Substitutions in a minibinder designed against ENY2

The target is the transcription and mRNA export factor ENY2 from Chlamydomonadales: MSQSQKRGAADDIDELRLEDKIRHHLTSSGKREDLKELLAARLAACGWRDDIKQRCREYVARKGREAVTTEDIVRAVRPEGRARVPDSVKAELLAEIKKFILSI

The starting design is a minibinder of 78 residues: DDDTLDGLKMVLENMAEEDIKAYRALQKKIDELEEKAKKASGKKKKKLEKIIKKLKKRQKKAREDARILIIFLRAISQ

Predicted starting complex, target first:
Amino acid sequence: MSQSQKRGAADDIDELRLEDKIRHHLTSSGKREDLKELLAARLAACGWRDDIKQRCREYVARKGREAVTTEDIVRAVRPEGRARVPDSVKAELLAEIKKFILSI
Amino acid sequence: DDDTLDGLKMVLENMAEEDIKAYRALQKKIDELEEKAKKASGKKKKKLEKIIKKLKKRQKKAREDARILIIFLRAISQ
Repeated sequence: MSQSQKRGAADDIDELRLEDKIRHHLTSSGKREDLKELLAARLAACGWRDDIKQRCREYVARKGREAVTTEDIVRAVRPEGRARVPDSVKAELLAEIKKFILSI
Repeated sequence: DDDTLDGLKMVLENMAEEDIKAYRALQKKIDELEEKAKKASGKKKKKLEKIIKKLKKRQKKAREDARILIIFLRAISQ
């Protein structure tokens, strides 16, 4: 059992205040939608969608078109899709989140 | 709509998990090097202390990034 580093009550209160502030500003600002659009645009630009389509085609080819449902394809391909998000996209998402937090 | 939010949430969760794994791996390496540094002297000790300082800086970044991501995830999940 790993032990997390002990934090004071002031740090816990600061986290709760920050969480509430983020939730409030996300509701009013459209930033949630901006982040969704950023993710989608970056994945499209790096070829992620085409790569995932190819993985789906390979899965169907291995199993036979008539033996495969949409659910089977999603279950087989989703873990690989999650793992193939480029580090640069993740870094950009984190940077945008930090920028948002500083601006509120 | 819900599918797009699930995608963003999923990526952010993976990022937080990666930072937590990095934190734990760095703690283990730091502990090992600190033991070696206690037994070392001269140039060898100074070299180890320089490496430890770099690893501690990386560990701090991993911890703070994970904290930011977890707080943000809580905010978007409710």

The site on ENY2 is largely helical, with a hydrophobic surface (including I22, L26, L35, L39, L93, L94, I97 and F100) set among charged residues such as E15, E19, R23, K36, R82, K90 and K98. The binder presents L8, V11, L12 and M15 from helix 1, and L69, I71, F72 and A75 from helix 2. All structures and effects come from comparing computed predictions, and none is measured. Each variant is built on, and compared with, the reference, meaning the best design up to that point.

1. The predicted effect of F72L with R74K is a large loss of target engagement relative to the starting design. Binder F72 lies against target I22, L26, L35, I97 and F100, and binder R74 against target E19. The variant cannot be placed reliably. Leucine may underfill the space the ring occupies, although the two substitutions are not separated.

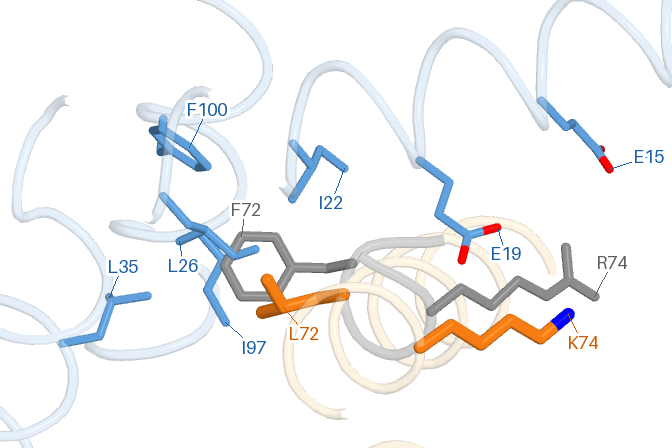
F72L and R74K, with old side chains in gray, new ones in orange, and target E15, E19, I22, L26, L35, I97 and F100 in blue. Only one of the repeated predictions is pictured each time, with dashes for its possible hydrogen bonds; only those that persist from model to model count as bonds in the text.

2. According to the structural model, D65H with R67E decreases binding. Binder H65 still touches target L94 but lacks the aspartate's salt bridge to target K98, which also loses contact with binder I68. Binder R67 pairs with target E15, whereas glutamate finds no steady partner. Either lost charge pair could contribute.

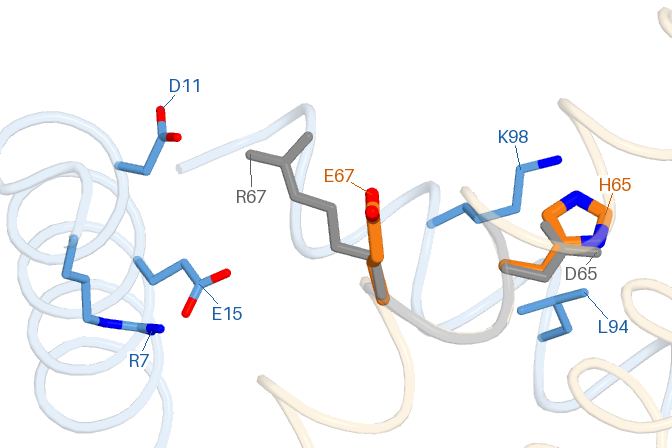
D65H and R67E with target R7, D11, E15, L94 and K98.

3. The L69W variant is predicted to engage the target far less strongly than the reference. Binder L69, on helix 2, rests against target L94, and with tryptophan no dependable complex emerges. The indole is probably too bulky for this position, hydrophobic though it is.

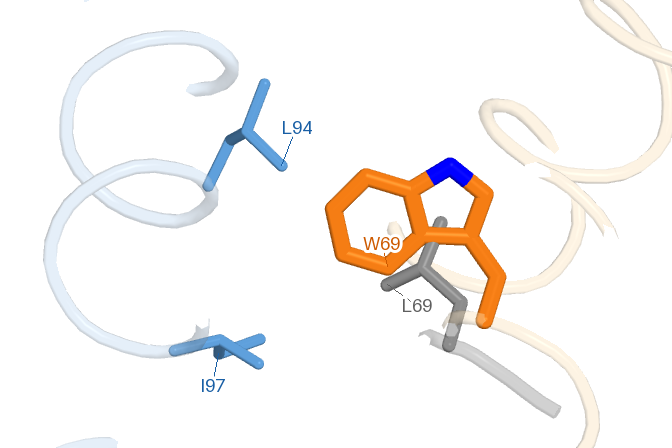
L69W with target L94 and I97.

4. L12I and A75E, when placed in the reference, shift predicted binding sharply for the worse. Binder L12 contacts target I97, and binder A75 sits against target I22 and R23. The variant's binding mode is uncertain. Glutamate may not fit where a methyl group does, but the branching of isoleucine close to the backbone could also matter.

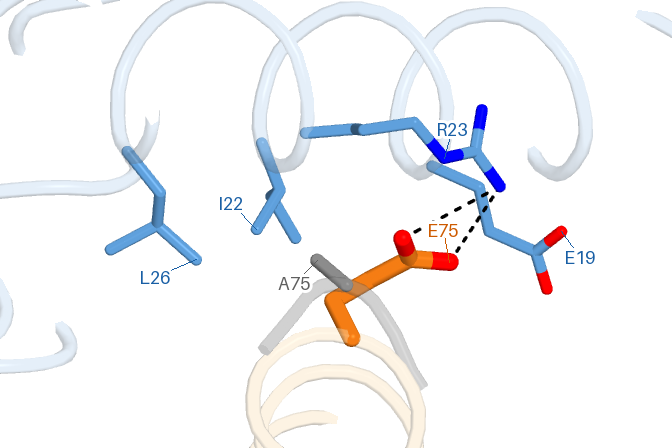
A75E with target E19, I22, R23 and L26.

5. Should M15E be made, recognition of the target is expected to deteriorate severely. Binder M15 extends from helix 1 across target K90, L93 and L94, and the variant has no well-defined placement. Although glutamate could in principle pair with the lysine, burying a charge against the leucines probably costs more.

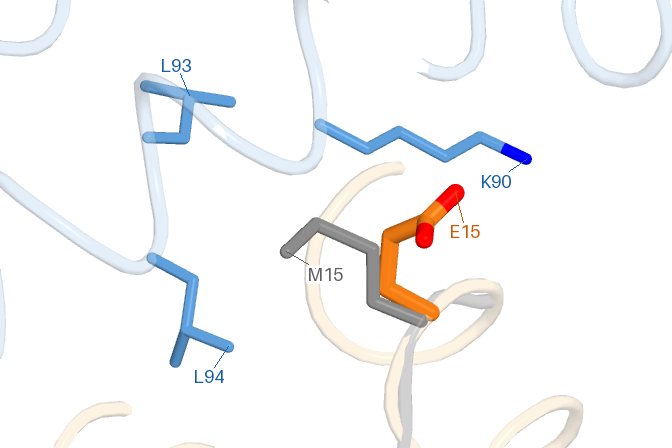
M15E laid onto the reference pose, with target K90, L93 and L94.

6. Adding D65F to the binder should make modelled binding much weaker. Binder D65 touches target L94 and forms a salt bridge with K98; the phenylalanine variant yields no trustworthy complex. A large ring that offers the lysine no hydrogen-bond acceptor appears poorly suited here.

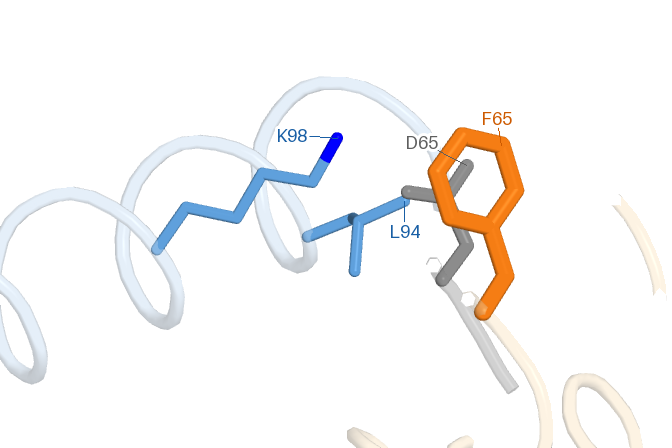
D65F with target L94 and K98.

7. The predicted effect of I76D is reduced engagement relative to the reference. Binder I76, late in helix 2, only grazes target L26 and R32, whereas aspartate lies against R32 and forms a salt bridge with it. This added contact does not explain the decline, though stripping water from a carboxylate near a leucine may be costly.

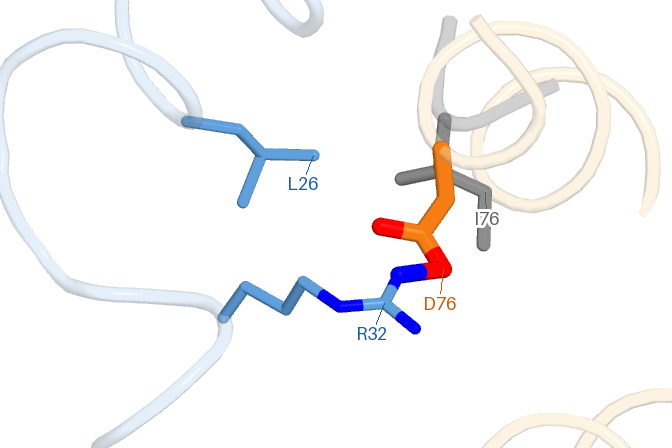
I76D with target L26 and R32.

8. According to the structural model, N14A with A75E greatly decreases binding. Binder N14 has only marginal contact with target R82 and K90, while binder A75 lies against target I22 and R23. No reliable arrangement is found. Two poor variants now share A75E, which casts suspicion on the glutamate without isolating it.

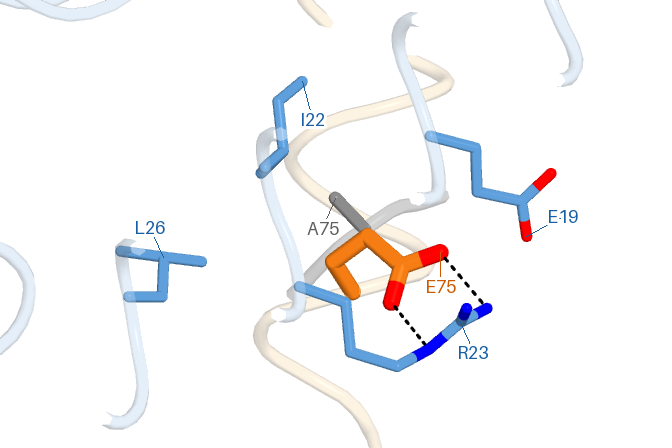
A75E with target E19, I22, R23 and L26.

9. The R67W variant is predicted to engage the target less strongly than the reference. Tryptophan contacts target E15 and L18 and removes a positive charge from near target R7, but gives up the salt bridge to E15. Binder L5 also loses contact with target R32. The new packing apparently does not repay these losses.

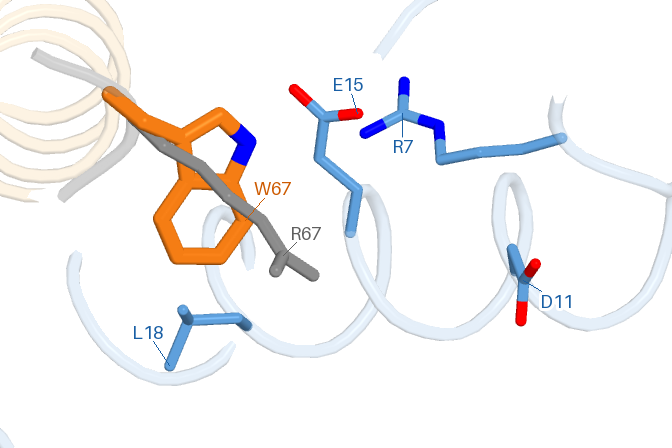
R67W with target R7, D11, E15 and L18.

10. L8M, when placed in the reference, leaves predicted binding about where it was and is not retained. Methionine keeps the leucine's contacts with target L35, K36 and L39, but not L93. Target L93 also exchanges binder M15 for binder L12, and binder L5 parts from target R32. This patch seems to accommodate a flexible hydrophobic residue of similar size.

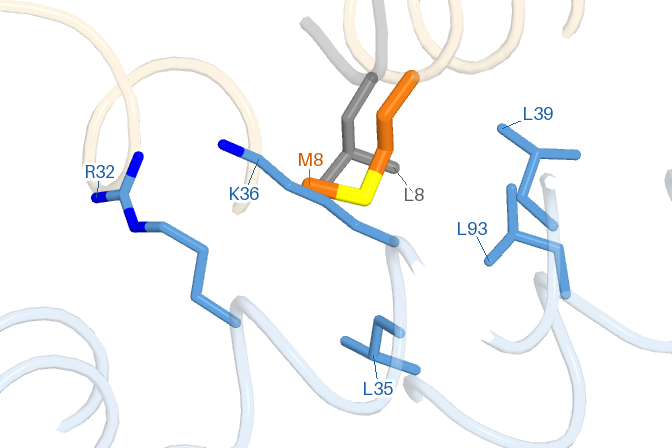
L8M with target R32, L35, K36, L39 and L93.

11. Should I68M and Q78Y be made, recognition is expected to deteriorate. Binder M68 keeps the isoleucine's contact with target K98 and also reaches I101. At the binder's C terminus, tyrosine only brushes target R23, against which glutamine packs, and binder D65 loses contact with target L94. The decline cannot be assigned to either substitution.

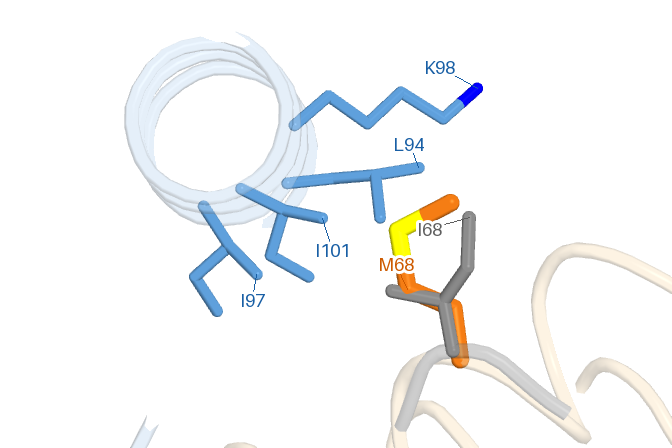
I68M with target L94, I97, K98 and I101.

12. Adding L5S and A75D should make modelled binding much weaker. In the reference, binder L5 lies along target R32 and K36, and binder A75 against target I22 and R23; the variant's placement is unresolved. Serine removes nonpolar surface, while aspartate brings charge beside an isoleucine and favors helices less than alanine does. Either could be responsible.

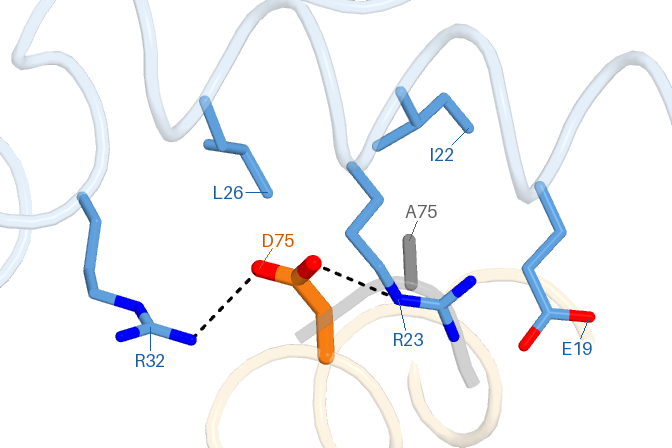
A75D with target E19, I22, R23, L26 and R32.

13. The predicted effect of M15V with A75K is greatly reduced engagement, with no dependable complex. Valine may be too short to span target K90, L93 and L94 as binder M15 does. Lysine may be too long for the place of binder A75 against target I22 and R23. Their separate effects are unknown.

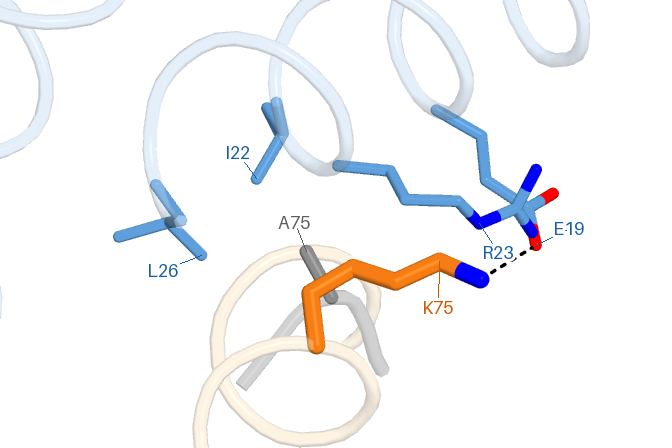
A75K with target E19, I22, R23 and L26.

14. According to the structural model, N14V with D65N increases binding, and this variant becomes the reference. Binder V14 packs against target R82, which asparagine only skims, and binder N65 replaces the salt bridge to target K98 with a hydrogen bond. Binder V11 and L12 gain contact with target L93, while binder L5 loses target R32 and binder L12 loses target I97. Helix 1 may be better seated while the lysine keeps a polar partner, but neither substitution can be credited alone.

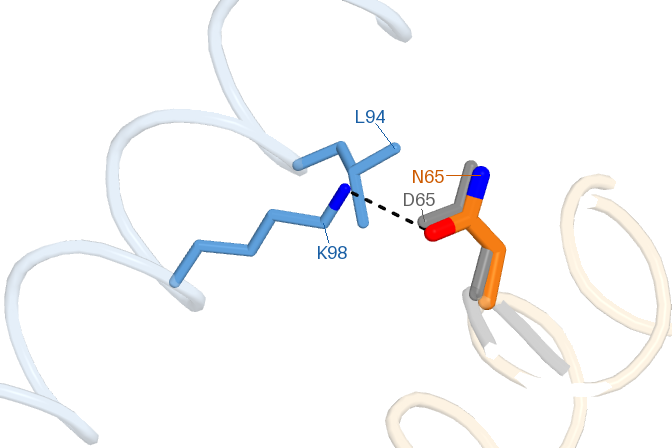
D65N with target L94 and K98.

15. The T4G variant is predicted to engage the target more strongly than the reference, and replaces it. Binder T4, which touches target K36 in the starting design, has no steady contact by this stage, and glycine scarcely reaches that lysine. Elsewhere, binder R74 gains a salt bridge to target E19, and binder R67 no longer sits close to target R7. The benefit therefore seems indirect, perhaps arising from added flexibility at the start of helix 1.

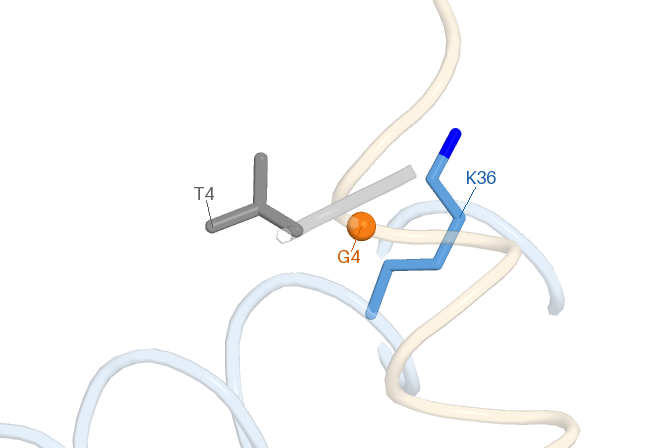
T4G with target K36.

16. N65E and F72K, when placed in the reference, shift predicted binding very unfavorably. Binder N65 contacts target L94 and hydrogen-bonds to K98, and binder F72 sits among target I22, L26, L35, I97 and F100. The variant cannot be positioned with confidence. Putting lysine in that nonpolar pocket is a plausible cause, although the glutamate may contribute.

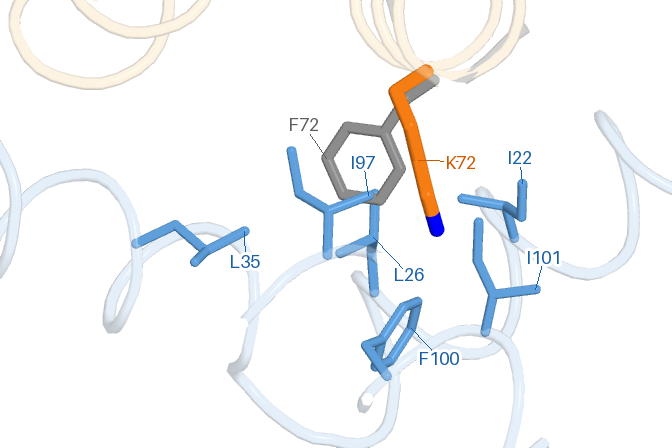
F72K laid onto the reference pose, with target I22, L26, L35, I97, F100 and I101.

17. Should A75G be made, recognition is expected to deteriorate greatly. The alanine's packing against target I22 and R23 gives way to glancing contacts, and binder R74 loses its salt bridges to target E15 and E19. Binder I76 gains contact with target L26, but binder D1 approaches the like-charged target E33. The methyl group probably both fills a small space and steadies helix 2.

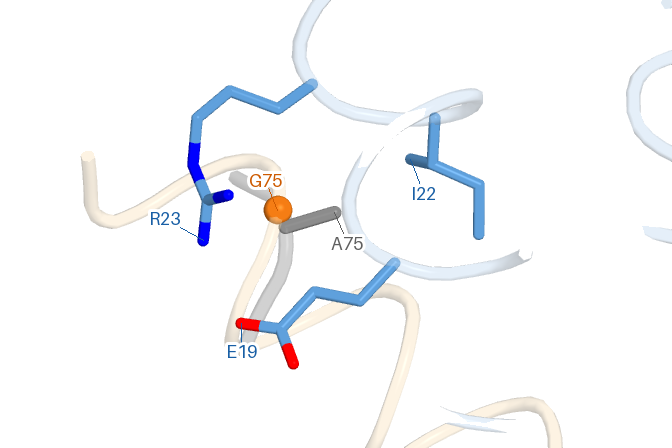
A75G with target E19, I22 and R23.

18. Adding L69F and R74K should make modelled binding much weaker. Binder F69 reaches target I97 as well as L94, but binder N65 loses target L94 and K98. Binder K74 retains contact with target E19 and a backbone hydrogen bond to R23, yet lacks the arginine's salt bridges to E15 and E19. Binder M10 also leaves target V85, and binder R67 again nears target R7. Crowding by the ring and lost charge pairing are both possible causes.

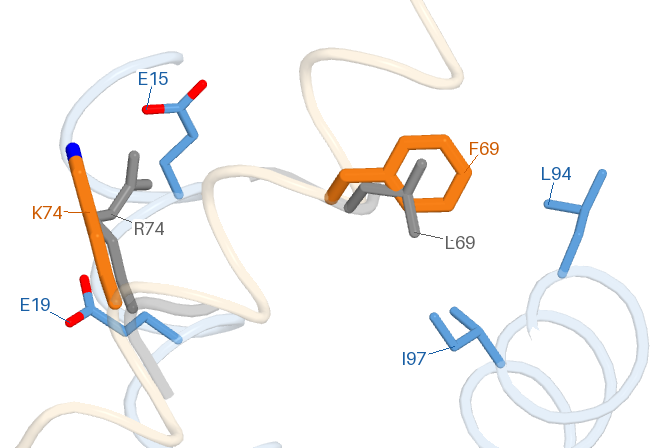
R74K and L69F with target E15, E19, L94 and I97.

19. With E18D, predicted engagement is comparable to that of the reference, which is kept. Aspartate preserves the salt bridge to target K90 without the glutamate's packing against it, and binder R74 loses its salt bridge to target E19. Side-chain length seems to matter little here when the charge is conserved.

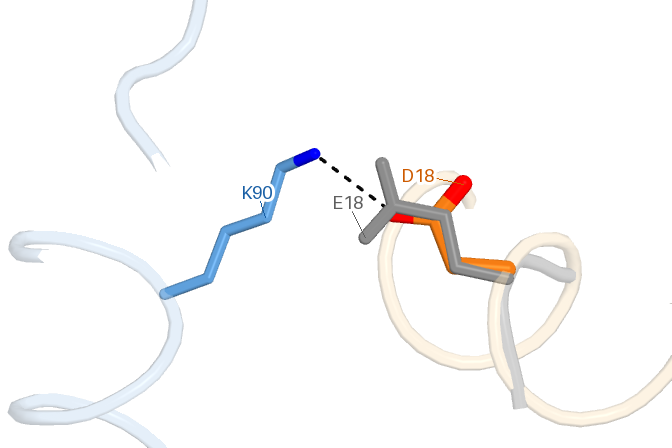
E18D with target K90.

The best design is variant 15, which carries T4G, N14V and D65N, has a confidently modelled interface and is predicted to bind far better than the starting design: DDDGLDGLKMVLEVMAEEDIKAYRALQKKIDELEEKAKKASGKKKKKLEKIIKKLKKRQKKARENARILIIFLRAISQ

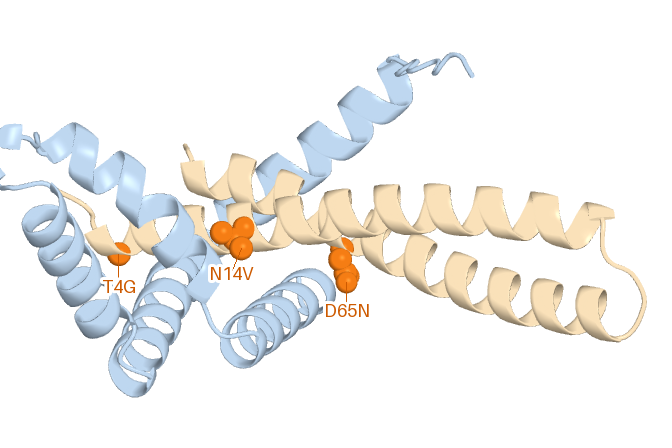
The final complex, with the target in pale blue, the binder in pale orange and side chains that differ from the start as orange spheres.

The predictions favor a binder that covers the hydrophobic surface of ENY2 with closely fitted side chains. On helix 1, binder L8, M10, V11, L12 and M15 cover a patch that includes target L39, W48, V85, L93 and L94. Position 8 accepts leucine or methionine, and position 15 appears to need a long nonpolar residue. On helix 2, the favored residues are phenylalanine at 72, in the pocket formed by target I22, L26, L35, I97 and F100, leucine at 69 against target L94, and alanine at 75 against target I22 and R23.

Around this core, the predictions favor arginine at binder position 74 for target E15 and E19, an acidic residue at 18 for target K90, and a small hydrogen-bond acceptor at 65 for target K98. Asparagine at 65 is favored jointly with valine at 14, and glycine at 4 adds a further gain. In the final model, binder D2 also pairs with target K36, binder E13 with target R78 and R82, and binder E17 with target R82, although these positions are not varied.

The clearest binder changes to avoid, according to the predictions, are glutamate at 15, phenylalanine at 65, tryptophan at 69 and glycine at 75, with smaller penalties for tryptophan at 67 and aspartate at 76. Charged residues at 75 and replacements of F72 or R74 are also disfavored, though only paired substitutions test them. A new contact or salt bridge does not by itself ensure better predicted binding.